The target is an HTH marR-type domain-containing protein from Actinomycetes, and the binder is a 65-residue miniprotein.

Target sequence: MTTENPRPRPPAMSPTILVITLSRRVEAELSAALAPLDLTVARLGLLGHINGVPGASFSELARMSGTSVQSAHTAVKSLVAAGLVQDRTARAGSASAIELTEAGTRLLGEARKVVTQVDTQLFGPDADPIQRRVGAAIVAAFTGASPA

Starting binder, the first running best: SNYEALDKVLKEIFPDLDKESLMSVAILFLKVIAKYVVMLNPTPETLEELEEKIEKEVKEYYEEN

Structure prediction before any mutation:
Amino acid sequence: MTTENPRPRPPAMSPTILVITLSRRVEAELSAALAPLDLTVARLGLLGHINGVPGASFSELARMSGTSVQSAHTAVKSLVAAGLVQDRTARAGSASAIELTEAGTRLLGEARKVVTQVDTQLFGPDADPIQRRVGAAIVAAFTGASPA
Amino acid sequence: SNYEALDKVLKEIFPDLDKESLMSVAILFLKVIAKYVVMLNPTPETLEELEEKIEKEVKEYYEEN
């Protein structure tokens, strides 16, 4: 059977691969936008968790972040060395004292402005119409709010 | 429903997918995003709990629609 050179299928246009590729592109845009602050996406996330649950233990931060306790411990120590987090070792009877410093709090505030700018760039009124609808659909899925 | 807008957009992006494939893509897409949600925000759920919630709720959506 000659198939008269049927058009080759496009390389596996896998929805799985496309979803992963889109997510990595969004992360790359955020990483680039955070670079002037000397901040990675991972460090931003950890600062946000510490801010949201002051005094969390390493085990709690790992659980909330979806990482190992060892990874959380290493990352927190890096933030302490950078002056963004302080680890006030609890006295007997206390579980934890991991908190943002004033510098950490200010950096988190600046980073949140960067996230907003990236949101506008990628999903705002001047973005590709499908991209805008994807952004709105994501918000609806996680908050129940109707897309604008 | 929380998932109606996503369903519509995914149908436009992947017009040749059947319902079960669209459901699988929606679940995968939201799970990938959930990893970043948990990484970037304090949430009441762990990543595993959020992923289970997503899988359950999206399956329920597609069973009803």

All the structures and binding outcomes below come from computation; none was measured in a laboratory.

I'm sorry to bother you, but could you say whether Phe14 to Tyr together with Leu28 to Val is a favourable change for binding the target? In the starting binder, Phe14 sits in the loop after helix 1 and packs against target Pro15 and Leu18, while Leu28, in helix 2, packs against target Thr16.
Result: Yes, favourable, by a plain margin in the prediction. The new Tyr14 side chain hydrogen-bonds to the backbone of target Met13 and rests on Met13 and Pro15, whereas Val28 has no steady contact. The tyrosine's polar group may help, but the two mutations came together, so neither earns the credit alone. Both are carried forward.

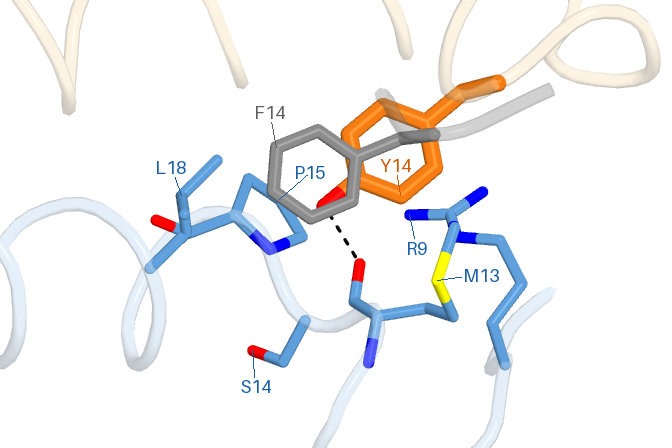
Phe14 to Tyr in close-up, with the old side chain gray, the new one orange and target residues, including Met13, Pro15 and Leu18, blue. These views use one predicted model apiece and draw its polar contacts as dashes; some don't hold up in repeat predictions, and the text doesn't count them.

Does the Val28 to Lys variant still hold onto the target as well as before? Val28 is the helix 2 residue just introduced, and it has no steady contact with the target.
Result: Yes, just as well, as far as the prediction can tell. Lys28 finds no steady partner either, which probably explains why swapping a greasy side chain for a charged one matters so little. The running best keeps Val28.

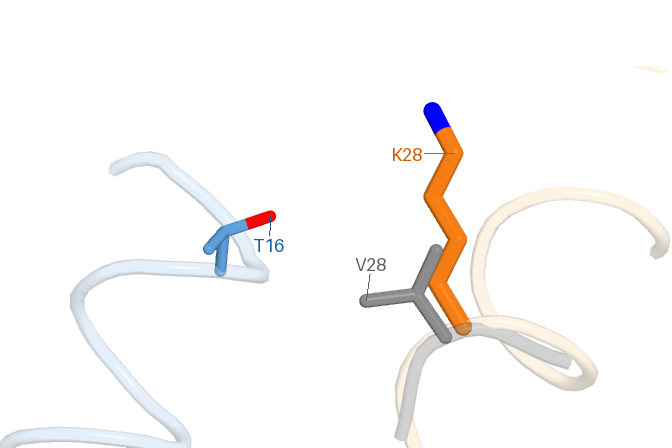
Val28 to Lys, shown with target Thr16.

Is binding to the target diminished in the Val32 to Thr variant? Val32 lies in helix 2 of the binder and packs against target Val19.
Result: No, it is predicted to be undiminished, though not improved. Thr32 still packs on Val19. The two side chains are similar in size, so the threonine probably fills much the same space. Val32 stays in the running best.

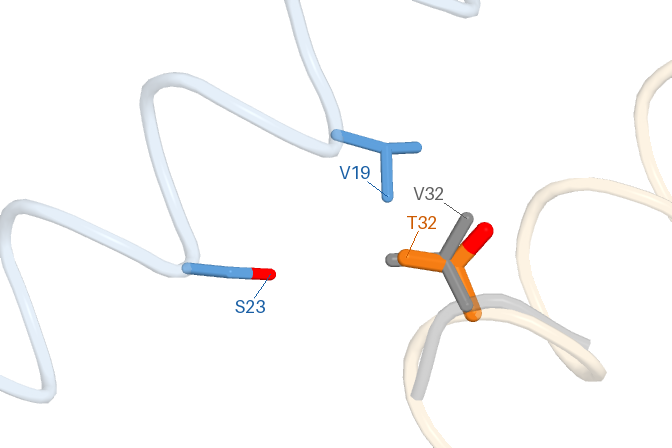
Val32 to Thr, shown with target Val19 and Ser23.

Assess whether the Val9 to Tyr variant is likely to gain or lose affinity for the target. Val9 is in helix 1 and packs against target Arg133.
Result: Likely to lose affinity, and by a large margin in the prediction. Tyr9 moves its contact from Arg133 to target Val134, and the neighbouring binder residue Leu6 loses its packing on target Ala137. A plausible reading is that the much larger ring disturbs how helix 1 settles. The running best is unchanged.

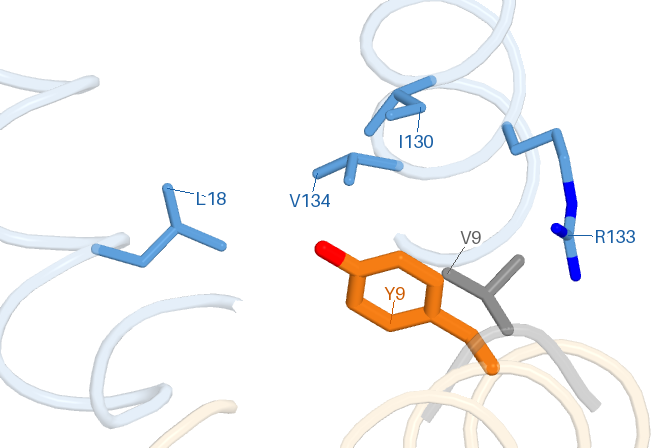
Val9 to Tyr, shown with target Leu18, Ile130, Arg133 and Val134.

Does the variant with Glu12 to Arg and Ile54 to Leu weaken or strengthen the association of the binder with the target? Glu12, in helix 1, forms a salt bridge with target Arg133; Ile54, in helix 3, packs on target Phe142.
Result: Weakens it, plainly, in the prediction. Arg12 touches target Ile130 and Arg133, but its positive charge now sits close to another positive charge. That repulsion is a likely cause, though the second mutation, whose Leu54 still packs on Phe142, cannot be ruled out. Neither is kept.

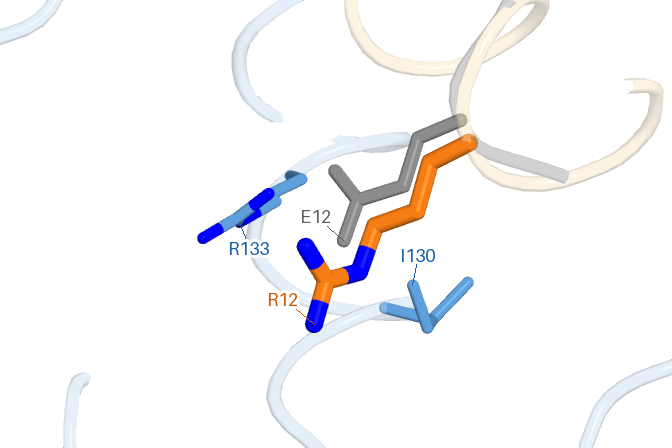
Glu12 to Arg, shown with target Ile130 and Arg133.

Would Ala5 to Asn combined with Phe29 to Leu be a favourable change for binding the target? Ala5, in helix 1, packs against target Ala137 and Pro147; Phe29, in helix 2, packs against target Val19.
Result: No, unfavourable, with a plain predicted loss. Asn5 keeps Ala137 but not Pro147, and Leu29 keeps Val19. Putting a polar side chain among greasy neighbours and giving up an aromatic ring could each contribute, and this candidate cannot separate them. Ala5 and Phe29 remain.

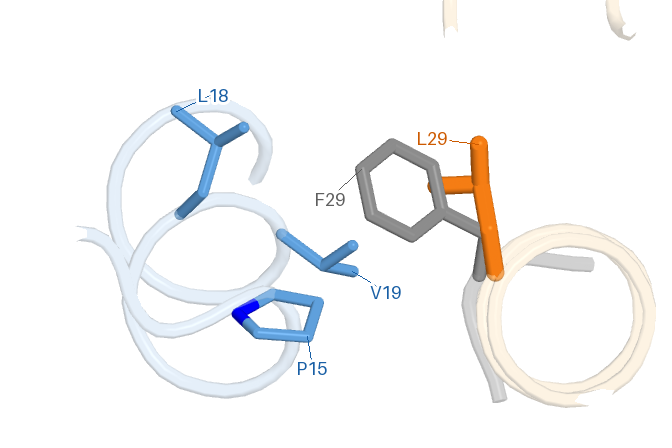
Phe29 to Leu, shown with target Pro15, Leu18 and Val19.

Does the variant with Tyr14 to Ile and Val32 to Leu hold onto the target as well as before? Tyr14, in the loop after helix 1, hydrogen-bonds to the backbone of target Met13 and packs on Met13 and Pro15; Val32, in helix 2, packs on target Val19.
Result: No, it is predicted to hold on less well, by a plain margin. Ile14 keeps only Pro15, while Leu32 still packs on Val19. Isoleucine cannot make the lost hydrogen bond, which may account for the drop, although the paired mutation leaves some doubt. The running best stands.

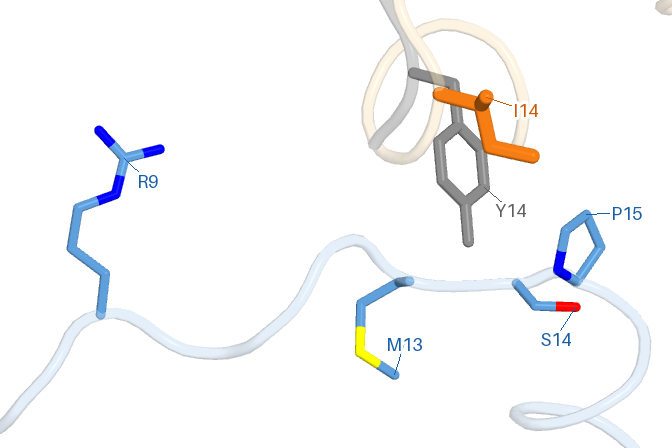
Tyr14 to Ile, shown with target Arg9, Met13, Ser14 and Pro15.

Is binding to the target diminished in the variant carrying Asn2 to Ser and Tyr14 to Phe? Asn2, in the binder's first loop, pairs backbone to backbone with target Ala141, and Tyr14 has the Met13 and Pro15 contacts just described.
Result: Yes, plainly diminished in the prediction. Ser2 keeps the backbone hydrogen bond. Phe14 packs on target Pro15 and Leu18 but can no longer hydrogen-bond to Met13, a likely source of the loss, though the two mutations are not separated here. Asn2 and Tyr14 stay.

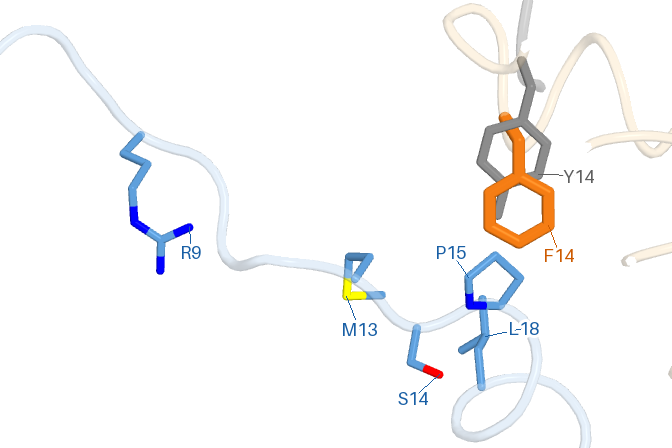
Tyr14 to Phe, shown with target Met13, Pro15 and Leu18 among others.

Assess whether the variant with Phe29 to Met and Leu30 to Thr is likely to gain or lose affinity for the target. These neighbours sit in helix 2: Phe29 packs on target Val19, and Leu30 packs on target Ala141 and Phe142.
Result: Likely to lose affinity, with a large predicted drop. Met29 actually touches more, reaching Val19, Val134 and Ile138, but Thr30 keeps only Phe142. The smaller, more polar threonine may serve this greasy patch poorly, yet the pair cannot be untangled. Neither mutation is carried forward.

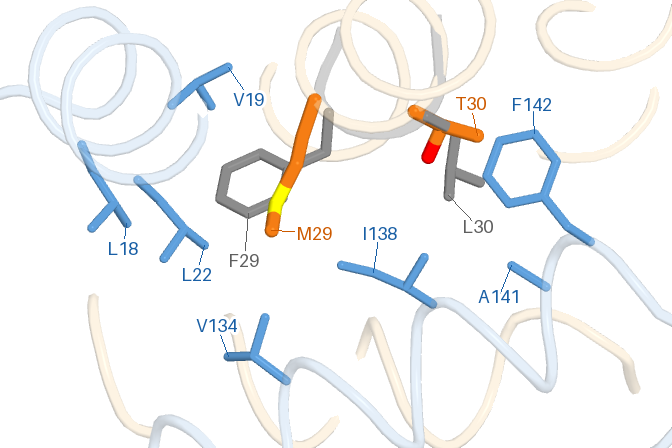
Phe29 to Met and Leu30 to Thr, shown with target Val19, Val134, Ile138, Ala141 and Phe142 among others.

Does the variant with Leu6 to Thr and Ile13 to Leu weaken or strengthen the association of the binder with the target? Both positions are in helix 1. Leu6 packs on target Ala137, whereas Ile13 only grazes Met13, Leu18 and Ile130 of the target.
Result: Weakens it, by a plain predicted margin. Thr6 is left with faint contact to Ala137 and Ala141, and Leu13 is no better placed than Ile13 was. Losing greasy surface at position 6 is a reasonable suspect, but not an isolated one. The running best is unchanged.

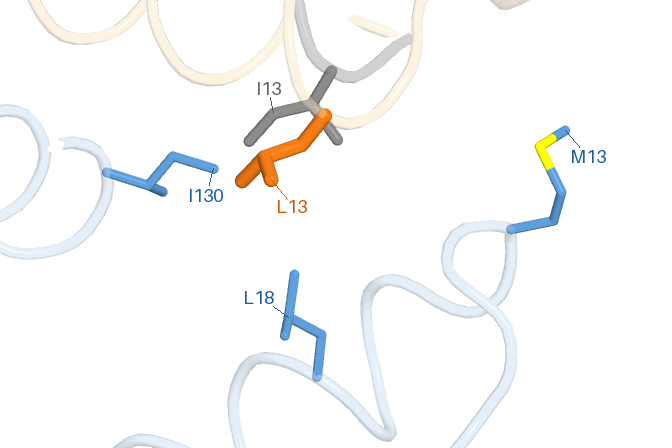
Ile13 to Leu, shown with target Met13, Leu18 and Ile130.

Could you say whether Asn2 to Gly is a favourable change for binding the target? Asn2 sits in the first loop, and its backbone hydrogen-bonds to the backbone of target Ala141.
Result: Neutral, neither favourable nor harmful in the prediction. Gly2 makes the same backbone hydrogen bond. Since that bond does not involve the side chain, removing the side chain probably costs little. Asn2 is retained.

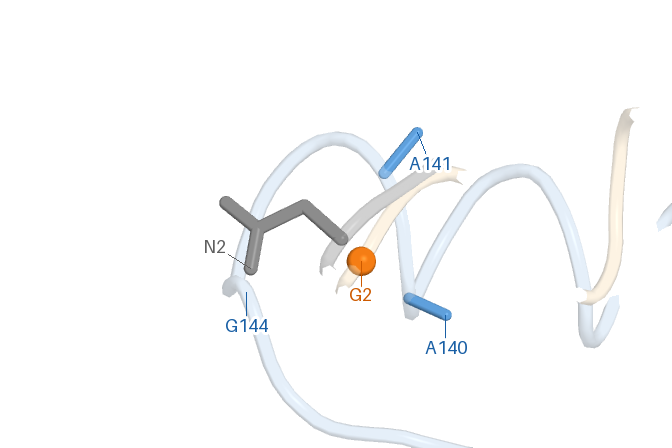
Asn2 to Gly, shown with target Ala140, Ala141 and Gly144.

Does the Phe29 to Trp variant still hold onto the target as well as before? Phe29, in helix 2, packs on target Val19.
Result: Yes, and even better, with a large predicted gain. The Trp29 side chain hydrogen-bonds to the backbone of target Pro15 and packs on Leu18, Val19 and Val134. Its larger aromatic surface, with a polar group on the ring, probably suits this mostly greasy spot. Trp29 joins Tyr14 and Val28 in the running best.

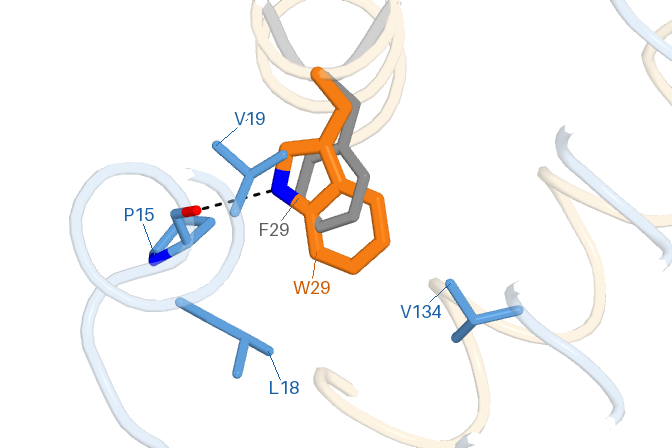
Phe29 to Trp, shown with target Pro15, Leu18, Val19 and Val134.

Is binding to the target diminished in the Trp29 to Leu variant? Trp29 now has the hydrogen bond to Pro15 and the packing on Leu18, Val19 and Val134.
Result: Yes, greatly diminished in the prediction. Leu29 packs on Val19 alone, and binder residues Val9 and Ile33 lose contacts with target Val134 and Val19 respectively. Leucine is smaller and cannot hydrogen-bond through its side chain, which fits the loss. Trp29 stays.

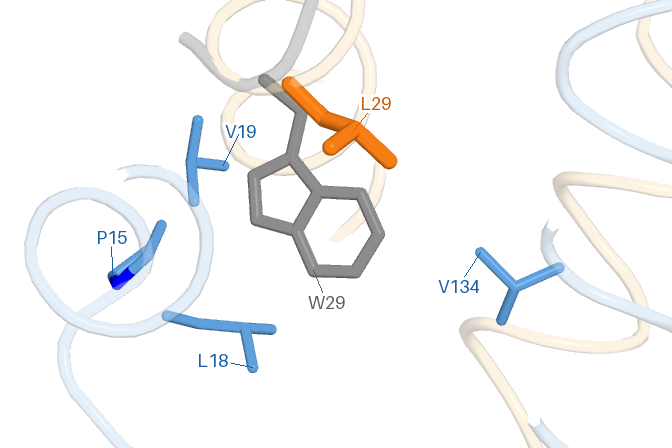
Trp29 to Leu, shown with target Pro15, Leu18, Val19 and Val134.

Assess whether the Tyr14 to Phe variant is likely to gain or lose affinity for the target, this time with Trp29 present and no other mutation. Tyr14 packs on target Ala12 and Pro15 and hydrogen-bonds to the backbone of Met13.
Result: Likely to lose affinity, by a plain predicted margin. Phe14 packs on Pro15 and Leu18 without the hydrogen bond, and Trp29 loses both its own bond to Pro15 and its packing on Leu18. The missing polar group on the ring is the likely cause. Tyr14 remains.

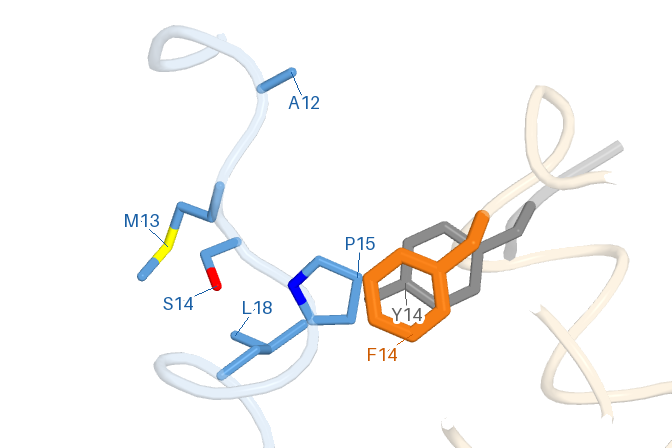
Tyr14 to Phe beside Trp29, shown with target Ala12, Met13, Pro15 and Leu18 among others.

Does the variant with Leu30 to Tyr and Val37 to Arg weaken or strengthen the association of the binder with the target? Both are in helix 2: Leu30 packs on target Ala141 and Phe142, and Val37 packs on Phe142.
Result: Weakens it, by a large predicted margin. The model cannot place this variant reliably, so its new contacts cannot be described. A bulky ring and a positive charge may both sit badly on this greasy patch, but their shares are unknown. Neither is kept.

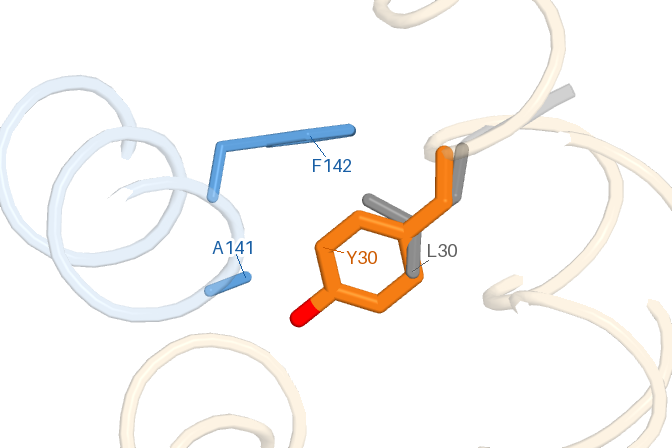
Leu30 to Tyr, shown with target Ala141 and Phe142.

Is Leu30 to Arg, on its own, a favourable change for binding the target? Leu30 is the same helix 2 residue, resting on target Ala141 and Phe142.
Result: No, unfavourable, with a large predicted loss. Again the model offers no dependable placement, so there are no contacts to compare. A long, charged side chain is probably a poor substitute for leucine against these greasy residues. Leu30 stays.

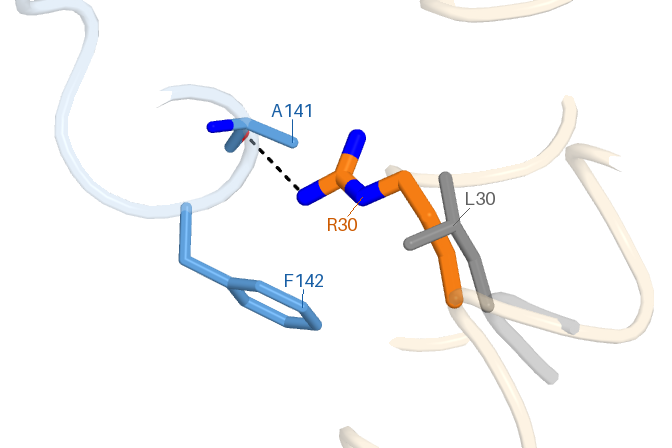
Leu30 to Arg, shown with target Ala141 and Phe142.

Does the Glu12 to Thr variant hold onto the target as well as before? Glu12, in helix 1, packs on target Ile130 and forms a salt bridge with Arg133.
Result: Yes, just as well, in the prediction. Thr12 exchanges the salt bridge for a hydrogen bond to Arg133. An uncharged polar partner seems to be enough here, perhaps because it still engages the arginine without repelling it. The running best keeps Glu12.

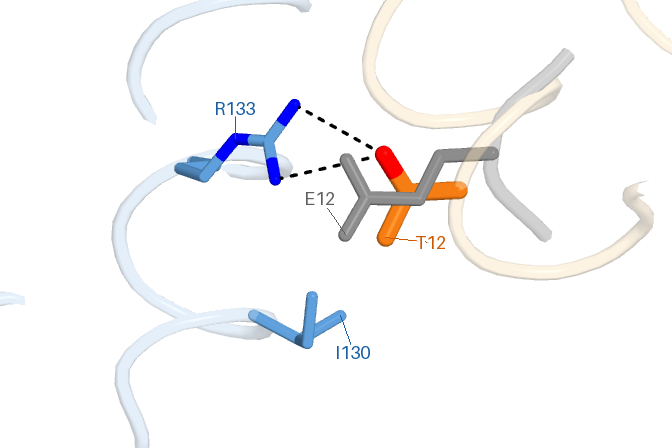
Glu12 to Thr, shown with target Ile130 and Arg133.

Is binding to the target diminished in the variant with Ser1 to Gly and Ala34 to Gln? Ser1, at the start of the chain, makes only faint contact with target Ser146; Ala34, in helix 2, packs on target Phe142.
Result: Yes, greatly diminished in the prediction. The variant has no trustworthy modelled placement, so its contacts are unknown. A larger, polar glutamine may crowd the spot that small alanine fills beside Phe142, but the paired mutation prevents a firm verdict. Neither is carried forward.

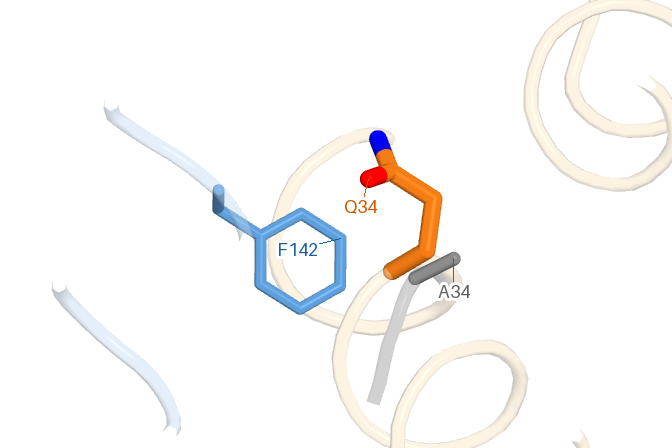
Ala34 to Gln, laid onto the earlier design's pose and shown with target Phe142.

Which candidate is the overall best? It is the one carrying Phe14 to Tyr, Leu28 to Val and Phe29 to Trp, predicted to bind far better than the starting binder.

Final sequence: SNYEALDKVLKEIYPDLDKESLMSVAIVWLKVIAKYVVMLNPTPETLEELEEKIEKEVKEYYEEN

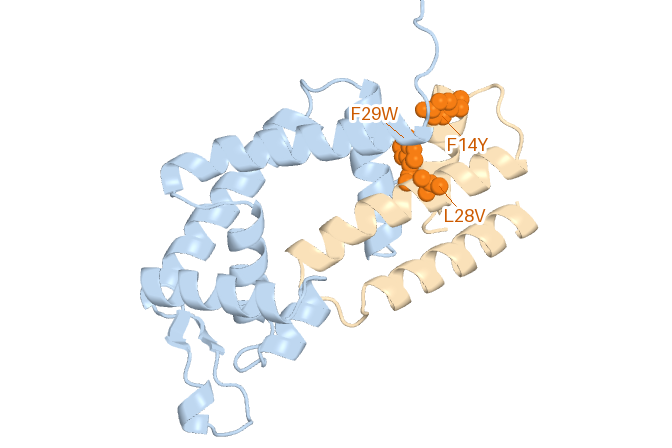
The whole final complex, with the target pale blue, the binder pale orange and the side chains that differ from the start as orange spheres.

What, then, does this target want from a binder? The predictions favor a large aromatic side chain with a polar group at position 29, where tryptophan reaches Pro15, Leu18, Val19 and Val134; phenylalanine and leucine do less well. They favor tyrosine at 14, whose hydrogen bond to the Met13 backbone is lost with phenylalanine. Position 30 calls for a greasy side chain against Ala141 and Phe142: arginine alone is strongly disfavored, and threonine and tyrosine also fare badly, though only in paired mutations. Position 9 favors compact valine over tyrosine.

Elsewhere there is more freedom. Position 12 accepts glutamate or threonine facing Arg133, while a positive charge there looks risky, on paired evidence. Position 32 tolerates valine or threonine, position 28 valine or lysine, and position 2 asparagine or glycine, since its backbone makes the bond. Keeping Ala5, Leu6, Ala34 and Val37 is the cautious choice, because every candidate that changes one of them is predicted to do worse, but always alongside a second mutation. Above all, the predictions advise against putting charge or unsuitable bulk into the greasy surface around Ala141 and Phe142.